Designing a nanobody against adenosylhomocysteine nucleosidase

How does a binder cover hydrophobic groups that lie among charged ones? This site on adenosylhomocysteine nucleosidase from Eubacteriales, a helix and its neighboring strands, mixes both kinds. Burying nonpolar surface is generally favorable, but a charged group stripped of water needs a suitable partner in return.

The target sequence is: MLIGIIGAMEQEIKLLAESMVIAETRTIGMRDYYTGRLFGQEVVLVFSKCGKVAAASAVTTLIETFEVKLVIFTGVAGGTDSGLNIGDIVIADKLVQHDMDASLLPGCKKFEIPLLGVDTFEADSNLTALGVKSAQHYISRHLKQDVAPEDLSEFRISIPSVVVGTIASGDQFIADSHKVRTLNAEIPNLKCIEMEGAAVAQVCYEHNMDFIIFRVISDKADEHAGINFPLFIERAASHFTRGIIQQFISEAGYL

The starting binder, a nanobody of 125 residues, is: EVQLVESGGGVVQPGRSLRLSCAASGFTLRNYFMHWVRQAPGKGLEWIGNIFRGFSPDYNPSLKSLVTISRDDSTNTLYLQMNSLRAEDTAIYYCARLSGDEGSDPGTPRGLGYWGKGTLVTVSS

Computed backbone of the complex, before any changes:
């Protein structure tokens, strides 16, 4: 079974790439796709670059050119729920395009994809449950070995939470607590925001493709996000993403 | 059949620069994470940095300002540029193709792989 693994940025997937036995690298659309084995699993690994267009292009290529049977997105996100802290892990059960608004047209609702008629994309509940277990096992077994105590202390990470909820995506880096409050009011059970996840979910929906999305909270999407996001992505992100994916692949072998 | 051959070592005065080469054969160099690692006399292995197609080079934080890793895909050759050399930079320098699953901190070699025989750099007055 061939699995597609995608992140947005090189820092999100670098340790995954280092862990692979790479058999082939193909350049398609200015992106390198690394085909090989990762933790005993056949995979295609790619970083898409930022934003919905880039993510949609990369996922479509994974599905149509490489014929993957599962899409895994891994990366970081801005936490919008007041109970979430840096280092907490969100697994999407639902995804929304928060910058899709054709509501001034007759018959269109905010966040609805015109003509498709869908305003929310849903992840598979069995995959989500497995993802929760895998993230919890990573935290309990490996996190403190992977991330330096100095970095854990600087980010104030003790024992991260794992939550399931709505992830919203748009082509905006949001660092504005007023915008976050507006999105929280409009989107039920919103946990975090980022720039790719809902595009991945929409492409997978249109292709009848199973997917799972892991997001590690790198900032709180507030006025400090411009400082916190770059620090987290540089120092911690790749450890979380590698470790969570390793646990997920190991435990998925029971599916 | 996989071979890595380091060259360019020798005796060099403090404050000078030196470029090491690693000729790779039996594989396409840019398709693998390639590493430079050194071992000073009586010391353990010290990771210098790596390079891989599509990723920015990564360096040991303690060496980042002194070294640059590059490659020439047309000659299948890896390079290590070292600047402002000091006596403590005296070591055997290895290039390595490392792969496999190891969670590790920066600056730690990543386990099994293909290693060159090394090239000795002596920084001496």
């Amino acid at each position: 079974m061939l699995i597609g693994i995608i992140g947005a940025m090189e820092q999100e997937i670098k340790l995954l790439a280092e862990s692979m036995v790479i058999a082939e690298t193909r350049t398609i659309g200015m992106r390198d796709y690394y085909t090989g084995r990762l933790f005993g699993q056949e995979v295609v690994l790619v970083f898409s670059k930022c934003g919905k267009v880039a993510a949609a292009s990369a996922v479509t290529t994974l599905i149509e050119t490489f014929e993957v049977k599962l899409v895994i997105f891994t990366g970081v996100a801005g936490g919008t729920d007041s109970g979430l802290n840096i280092g907490d892990i969100v697994i999407a059960d639902k995804l929304v395009q928060h910058d899709m608004d054709a509501s001034l047209l007759p018959g269109c609702k905010k966040f609805e994809i015109p003509l498709l008629g869908v305003d929310t994309f849903e992840a598979d509940s069995n995959l989500t449950a497995l993802g929760v277990k895998s993230a919890q096992h990573y935290i309990s077994r490996h996190l403190k070995q992977d991330v330096a105590p100095e970095d854990l202390s600087e980010f104030r990470i003790s024992i991260p939470s794992v939550v399931v909820g709505t992830i919203a995506s748009g082509d905006q880096f949001i660092a504005d607590s007023h915008k976050v409050r507006t999105l929280n009011a409009e989107i039920p059970n919103l946990k975090c925001i980022e720039m790719e996840g809902a595009a991945v979910a929409q492409v997978c929906y249109e292709h009848n493709m199973d997917f799972i999305i892991f997001r590690v909270i790198s900032d709180k999407a507030d006025e400090h996000a411009g400082i916190n996001f770059p620090l987290f992505i540089e120092r911690a992100a790749s450890h979380f993403t590698r470790g969570i994916i390793q646990q997920f692949i190991s435990e998925a072998g029971y599916l | 059949e996989v071979q890595l051959v380091e060259s360019g070592g020798g005796v060099v005065q403090p404050g000078r620069s030196l470029r090491l080469s690693c000729a790779a054969s039996g594989f396409t160099l840019r398709n693998y994470f390639m590493h430079w690692v050194r071992q000073a006399p009586g010391k353990g292995l010290e990771w210098i940095g790596n390079i891989f197609r599509g990723f920015s080079p990564d360096y040991n934080p303690s060496l980042k300002s002194l070294v640059t890793i590059s490659r020439d895909d047309s000659t299948n050759t890896l390079y290590l540029q070292m600047n402002s050399l000091r006596a403590e930079d005296t070591a055997i320098y290895y290039c390595a193709r490392l792969s496999g699953d190891e969670g590790s901190d920066p600056g730690t070699p990543r386990g099994l792989g293909y290693w060159g025989k090394g090239t000795l750099v002596t920084v001496s007055s």

All structures and outcomes here are computed, not measured, with each effect resting on how a model rates the predicted interface. Numbering runs sequentially along each chain and follows no antibody scheme.

The starting model meets the target mostly through CDR2, the second of the binder's three recognition loops. Each step makes replacements in the baseline, the best design so far, and is compared with it. Replacements are always in the binder, and target residues are labeled as such.

1. Asp58Ser+Leu98Thr removes a CDR2 carboxylate lying near target Glu18 and changes a CDR3 leucine with no lasting target contact. With these replacements, the complex is predicted to form more readily. The binder shifts, its Ser58 hydrogen-bonds to target Lys14, and its Glu102 gains a salt bridge to target Arg37. Relief of repulsion between negative charges is a plausible reason, though Thr98 may contribute. Both replacements enter the baseline.

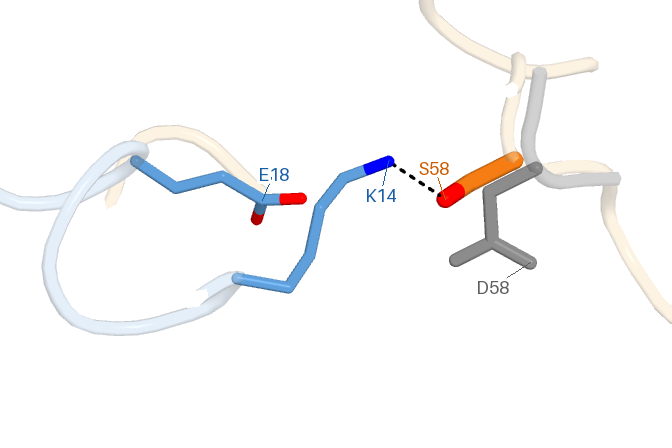
Asp58Ser is shown near target Lys14 and Glu18, with the old side chain gray, the new one orange and target residues blue. Each close-up shows one of several predicted models, with close polar atoms joined by dashes; the text follows the consensus of the predictions, so the two can differ.

2. Ser56Lys+Pro106Leu alters a CDR2 serine that hydrogen-bonds to target Glu10 and makes backbone hydrogen bonds with target Glu10 and Lys14, plus a CDR3 proline resting on target Glu18. For this variant, predicted affinity falls. The model cannot place the binder reliably. Lysine might seem a good partner for a glutamate, but it may be too long here and could repel target Lys14. The baseline stands.

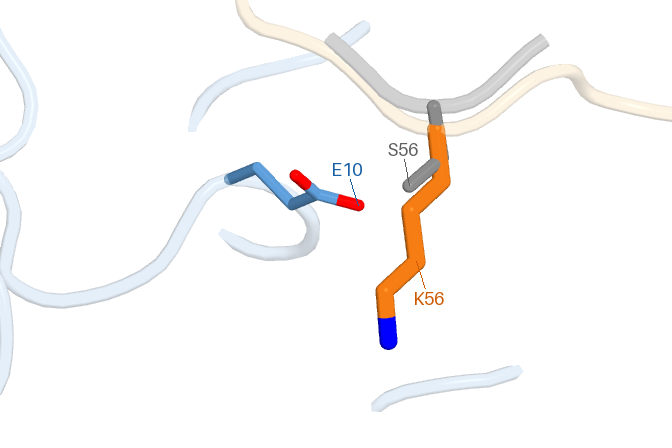
Ser56Lys is shown with target Glu10.

3. Gly100Asp+Pro109Ile changes two CDR3 residues: the glycine grazes target Val21, and the proline has no persistent contact. Swapped into the baseline, the pair boosts modelled binding. Neither new residue touches more than its predecessor, but binder Glu102 gains a hydrogen bond to the backbone of target Gly40. The benefit may therefore be indirect, arising from loop shape. Both are carried forward.

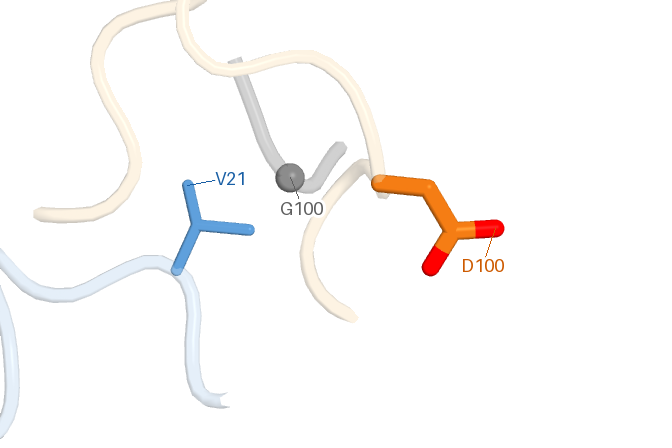
Gly100Asp is shown with target Val21.

4. Phe52His+Asp100Glu replaces a CDR2 ring lying against target Ile22 and Tyr34 and lengthens the aspartate that brushes target Val21. This form is expected to grip the target less tightly. Binder His52 keeps target Tyr34 but loses target Ile22, and binder Glu102 loses its bond to target Gly40. The smaller, more polar ring probably covers this hydrophobic patch less well, although the CDR3 change could also matter. Neither is kept.

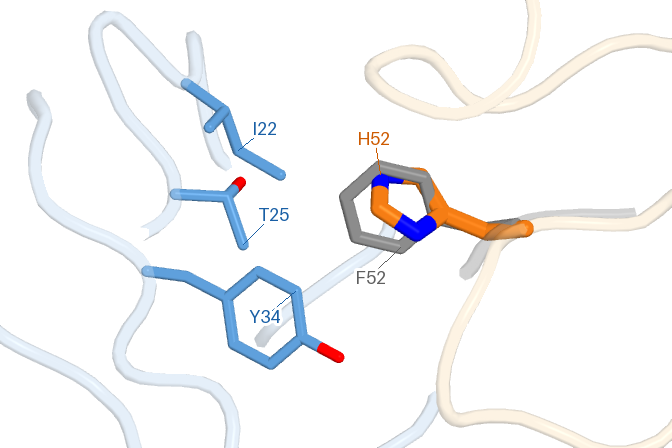
Phe52His is shown with target Ile22, Thr25 and Tyr34.

5. Asn50Tyr+Asp100Val exchanges a CDR2 amide that hydrogen-bonds to target Glu18, along with the aspartate beside target Val21. Within the binder, this change greatly decreases predicted affinity. No dependable arrangement of the complex emerges. Tyrosine may be too bulky for the space asparagine occupies, but its effect cannot be separated from that of valine. The baseline is unchanged.

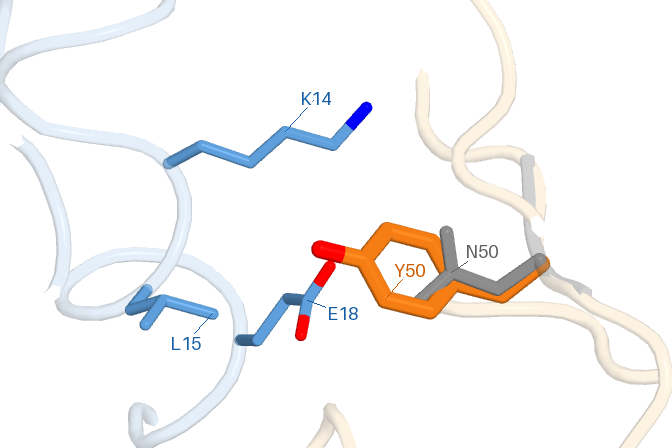
Asn50Tyr is laid onto the earlier design's pose, beside target Lys14, Leu15 and Glu18.

6. Pro106Leu+Gly107Glu alters a proline now resting on target Ser19 and a glycine skimming target Glu18 and Ser19. If the binder takes these replacements, the complex is predicted to form less readily. Binder Leu106 lies against target Leu15 and Glu18, while binder Glu107 finds no stable partner. New packing need not bring a net gain: the loop may miss glycine's flexibility, or the added charge may be unwelcome near target Glu18. Both are dropped.

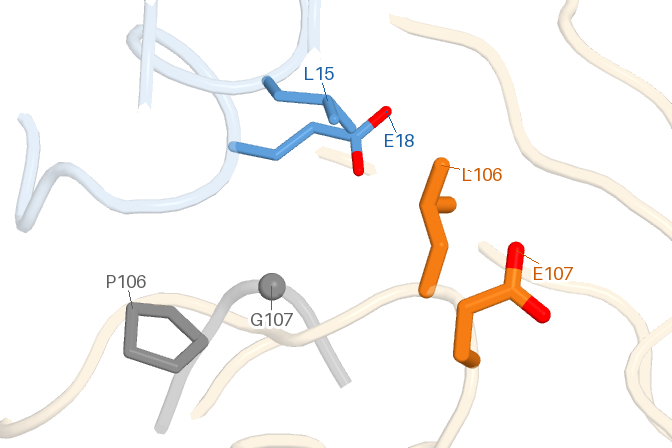
Pro106Leu+Gly107Glu is shown with target Leu15 and Glu18, the old binder laid onto the new pose.

7. Gly54Ser+Gly107Asp adds side chains to two glycines. The first, in CDR2, lightly contacts target Glu10, Asp32, Tyr34 and Phe47, and the second borders target Glu18 and Ser19. Computed affinity falls sharply relative to the baseline, and the binder's placement becomes uncertain. Glycine fits tight spaces and permits unusual backbone angles, and either position may depend on that. The pair is discarded.

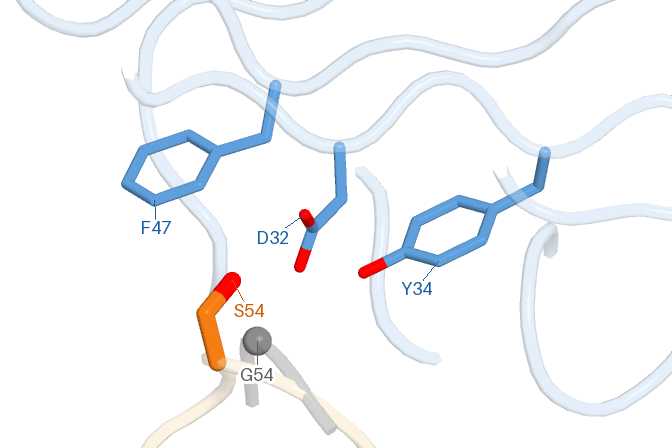
Gly54Ser is shown with target Asp32, Tyr34 and Phe47.

8. Phe55Leu+Ser58Ile replaces a CDR2 ring nestled among target Glu10, Ile13, Lys14, Ala17, Tyr34 and Phe47, and the serine bonded to target Lys14. Introduced into the baseline, the pair severely impairs predicted binding. There is no trustworthy structure to inspect. Leucine is hydrophobic but probably cannot fill the space between helix and strands as the ring does, and isoleucine lacks serine's hydroxyl. Neither is retained.

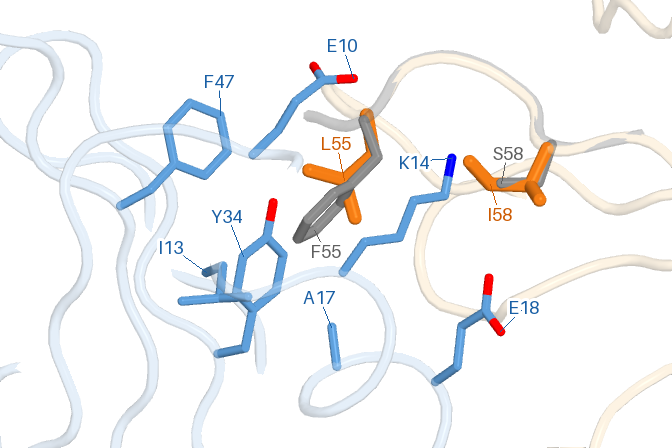
Phe55Leu+Ser58Ile is laid onto the earlier design's pose, with target Glu10, Ile13, Lys14, Ala17, Glu18, Tyr34 and Phe47.

9. Asp100Arg+Pro106Ala reverses the charge beside target Val21 and trims the proline on target Ser19. This form is modelled to hold the target less tightly. Binder Arg100 still only grazes target Val21, and binder Ala106 sits against target Glu18 and Ser19. These contacts do not explain the decline. The baseline stays.

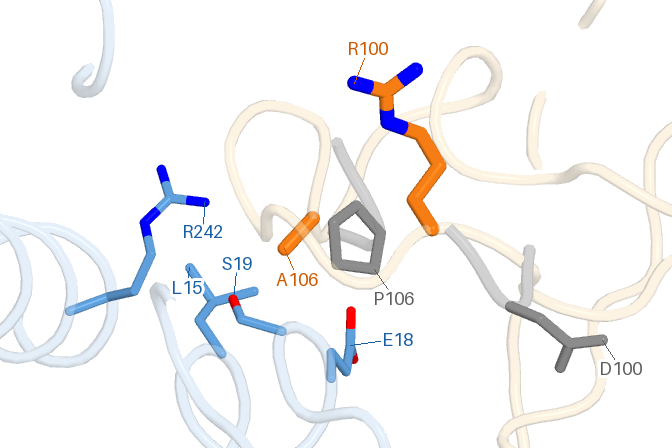
Asp100Arg+Pro106Ala is shown with target Leu15, Glu18, Ser19 and Arg242, the old binder laid onto the new pose.

10. Phe33Thr+Pro106Tyr removes a CDR1 ring covering target Ala17 and Glu18 and puts an aromatic side chain where proline meets target Ser19. The change markedly decreases the binder's expected affinity, and the model settles on no reliable orientation. Lost cover over the helix, crowding by tyrosine, or both could be responsible. Both are set aside.

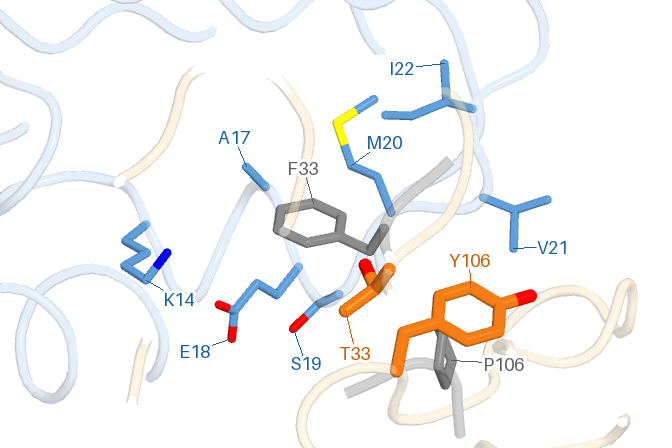
Phe33Thr+Pro106Tyr is shown with target Lys14, Ala17, Glu18, Ser19, Met20, Val21 and Ile22.

11. Arg53His+Phe55Gln changes two CDR2 residues. The arginine lies on target Thr25, hydrogen-bonds to target Thr27, forms a salt bridge with target Asp32 and has a backbone hydrogen bond with target Tyr34. The phenylalanine occupies the hollow described in step 8. With this pair, the complex is predicted to form far less readily, and its geometry is unresolved. Histidine is shorter than arginine and mostly neutral, while glutamine is polar, so both charge pairing and hydrophobic packing probably suffer. The baseline remains.

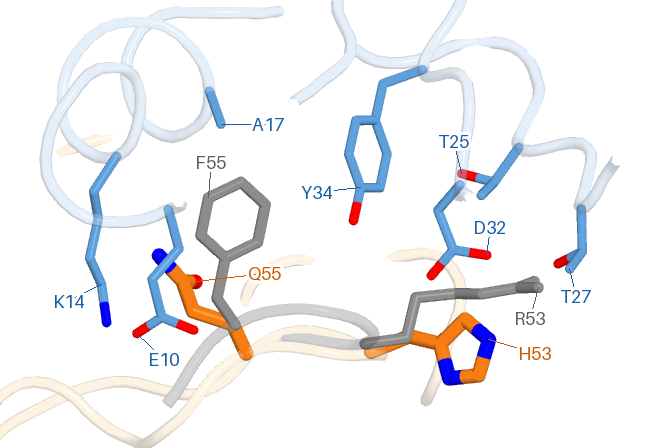
Arg53His+Phe55Gln is laid onto the earlier design's pose, with target Glu10, Lys14, Ala17, Thr25, Thr27, Asp32 and Tyr34.

12. Phe33Pro+Ser56Gly removes the ring over target Ala17 and Glu18 and the hydroxyl bonded to target Glu10. For this variant, modelled affinity falls. Binder Pro33 touches only target Glu18, and binder Gly56 keeps just the backbone bonds. The binder shifts: its Asn50 reaches target Lys14, its Phe52 leaves target Tyr34 for target Ala17 and Glu18, and its Arg53 loses target Thr25 and Thr27. The new helix contacts apparently do not repay the losses. Neither replacement is kept.

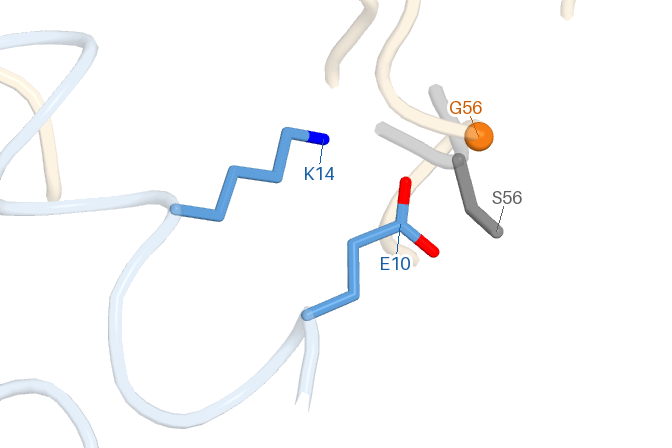
Ser56Gly is shown with target Glu10 and Lys14.

13. Asn50Asp+Gly107Ala turns the amide bonded to target Glu18 into a carboxylate and adds a methyl group to the glycine near target Glu18 and Ser19. Swapped into the baseline, the pair strongly impairs computed binding. Binder Asp50 forms a salt bridge with target Lys14 but sits close to target Glu18, and binder Ala107 meets target Leu15. Trading a hydrogen bond for repulsion likely outweighs the salt bridge, though losing glycine may add to the cost. Both are dropped.

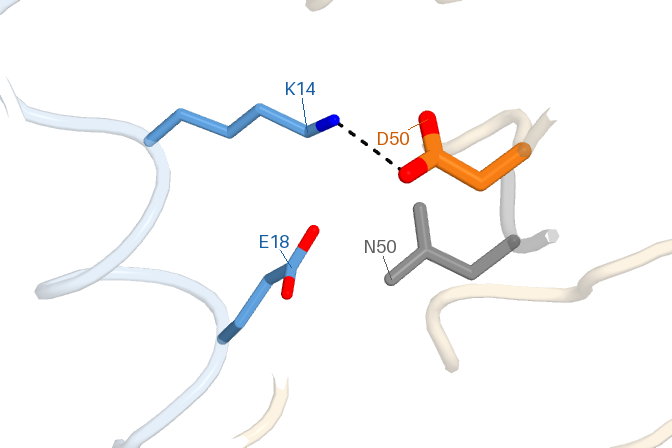
Asn50Asp is shown with target Lys14 and Glu18.

14. Glu102Gln+Gly103Pro neutralizes a CDR3 glutamate that lies against target Val21, packs and pairs its charge with target Arg37, and bonds to the backbone of target Gly40. The neighboring glycine has no lasting contact. This form is predicted to grip the target more tightly. Binder Gln102 merely brushes target Val21, but binder Pro103 settles on target Ser19 and Val21, and binder Ser104 hydrogen-bonds to the backbone of target Glu18. A stiffer loop seated at the helix end may be worth more than the lost salt bridge. Both join the baseline.

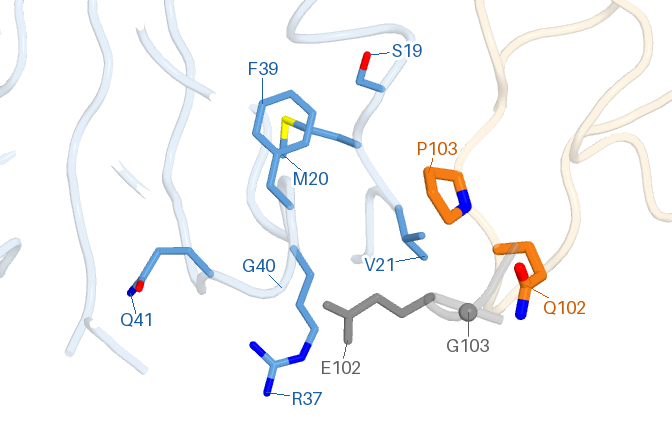
Glu102Gln+Gly103Pro is shown with target Ser19, Met20, Val21, Arg37, Phe39, Gly40 and Gln41.

15. Gly54Glu+Pro103Gly replaces the glycine close to target Asp32 and Tyr34 and reverts the proline on target Ser19 and Val21. The change greatly decreases predicted affinity, leaving no credible placement. Earlier baselines dock with glycine at binder position 103, so suspicion falls mainly on the glutamate, which would bring bulk and negative charge toward target Asp32. The baseline holds.

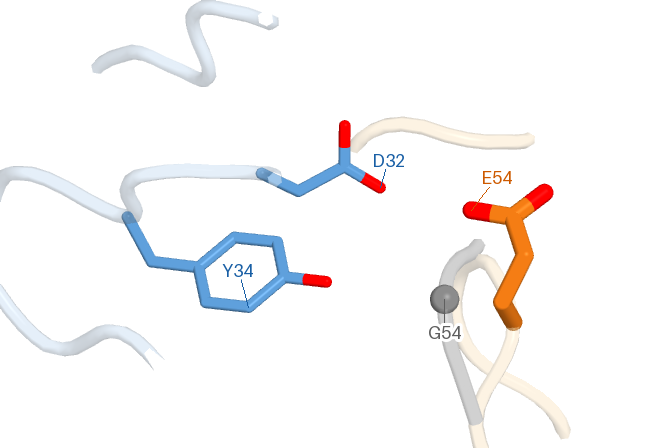
Gly54Glu is shown with target Asp32 and Tyr34.

16. Pro106Ala+Thr108Gly shrinks a proline now lying on target Leu15 and Glu18 and a CDR3 threonine with no regular target contact. With these replacements, the complex is expected to form more readily. Binder Ala106 only skims the same residues and binder Gly108 gains no partner, so the contacts offer no explanation. Pro106Ala also belongs to the losing pair in step 9, which suggests that the accompanying replacement or the surrounding loop matters. Both are carried forward.

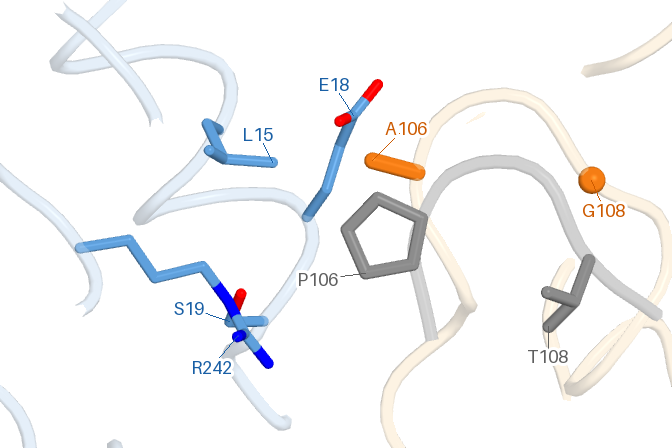
Pro106Ala+Thr108Gly is shown with target Leu15, Glu18, Ser19 and Arg242.

17. Phe55Ile+Pro103Gln replaces the ring now held among target Ile13, Lys14, Ala17 and Tyr34, and the proline now resting on target Ser19 and Met20. Predicted affinity falls steeply, and the model gives no firm position for the binder. Branched isoleucine is probably a poor substitute for a flat ring, and glutamine may loosen CDR3. Neither is adopted.

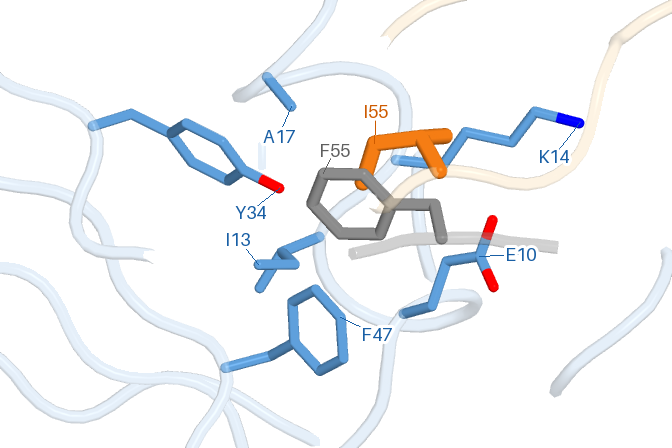
Phe55Ile is shown with target Glu10, Ile13, Lys14, Ala17, Tyr34 and Phe47.

The best design is the baseline from step 16, carrying Asp58Ser+Leu98Thr+Gly100Asp+Glu102Gln+Gly103Pro+Pro106Ala+Thr108Gly+Pro109Ile. Its predicted binding is far better than that of the start, and its interface is modelled with confidence.

Its sequence is: EVQLVESGGGVVQPGRSLRLSCAASGFTLRNYFMHWVRQAPGKGLEWIGNIFRGFSPSYNPSLKSLVTISRDDSTNTLYLQMNSLRAEDTAIYYCARTSDDQPSDAGGIRGLGYWGKGTLVTVSS

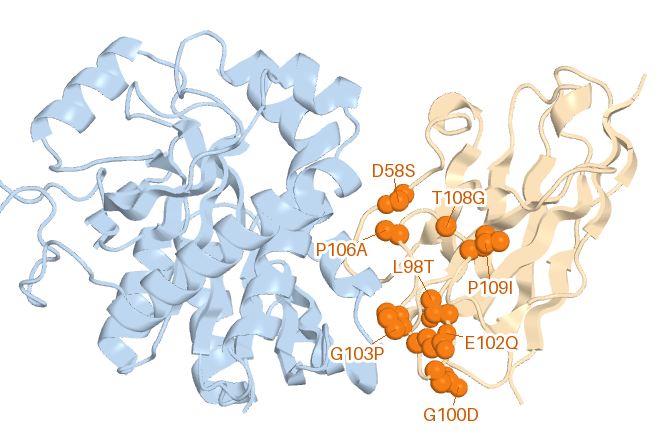
The whole final complex is shown with the target pale blue, the binder pale orange and side chains that differ from the start as orange spheres.

What does this target want from a binder? Since the replacements come in pairs, preferences at single positions are inferences. The predictions favor an aromatic core, with binder Phe55 between helix and strands, binder Phe52 on target Ile22 and Tyr34, and binder Phe33 over the helix. Beside it they favor binder Arg53, long and positive enough to pair with target Asp32, followed by a glycine at position 54.

Along the charged helix, the predictions favor small, neutral hydrogen-bonding side chains: binder Asn50 for target Lys14 and Glu18, binder Ser56 for target Glu10, and binder Ser58 for target Lys14. In CDR3, they favor binder Pro103 against target Ser19 and Met20, with binder Ser104 bonded to the backbone of target Glu18.

On the same evidence, the things to avoid in the binder are negative charge near target Glu18, loss of the three phenylalanine rings or the arginine, side chains at positions 54 and 107, and added bulk at positions 50, 56 and 106.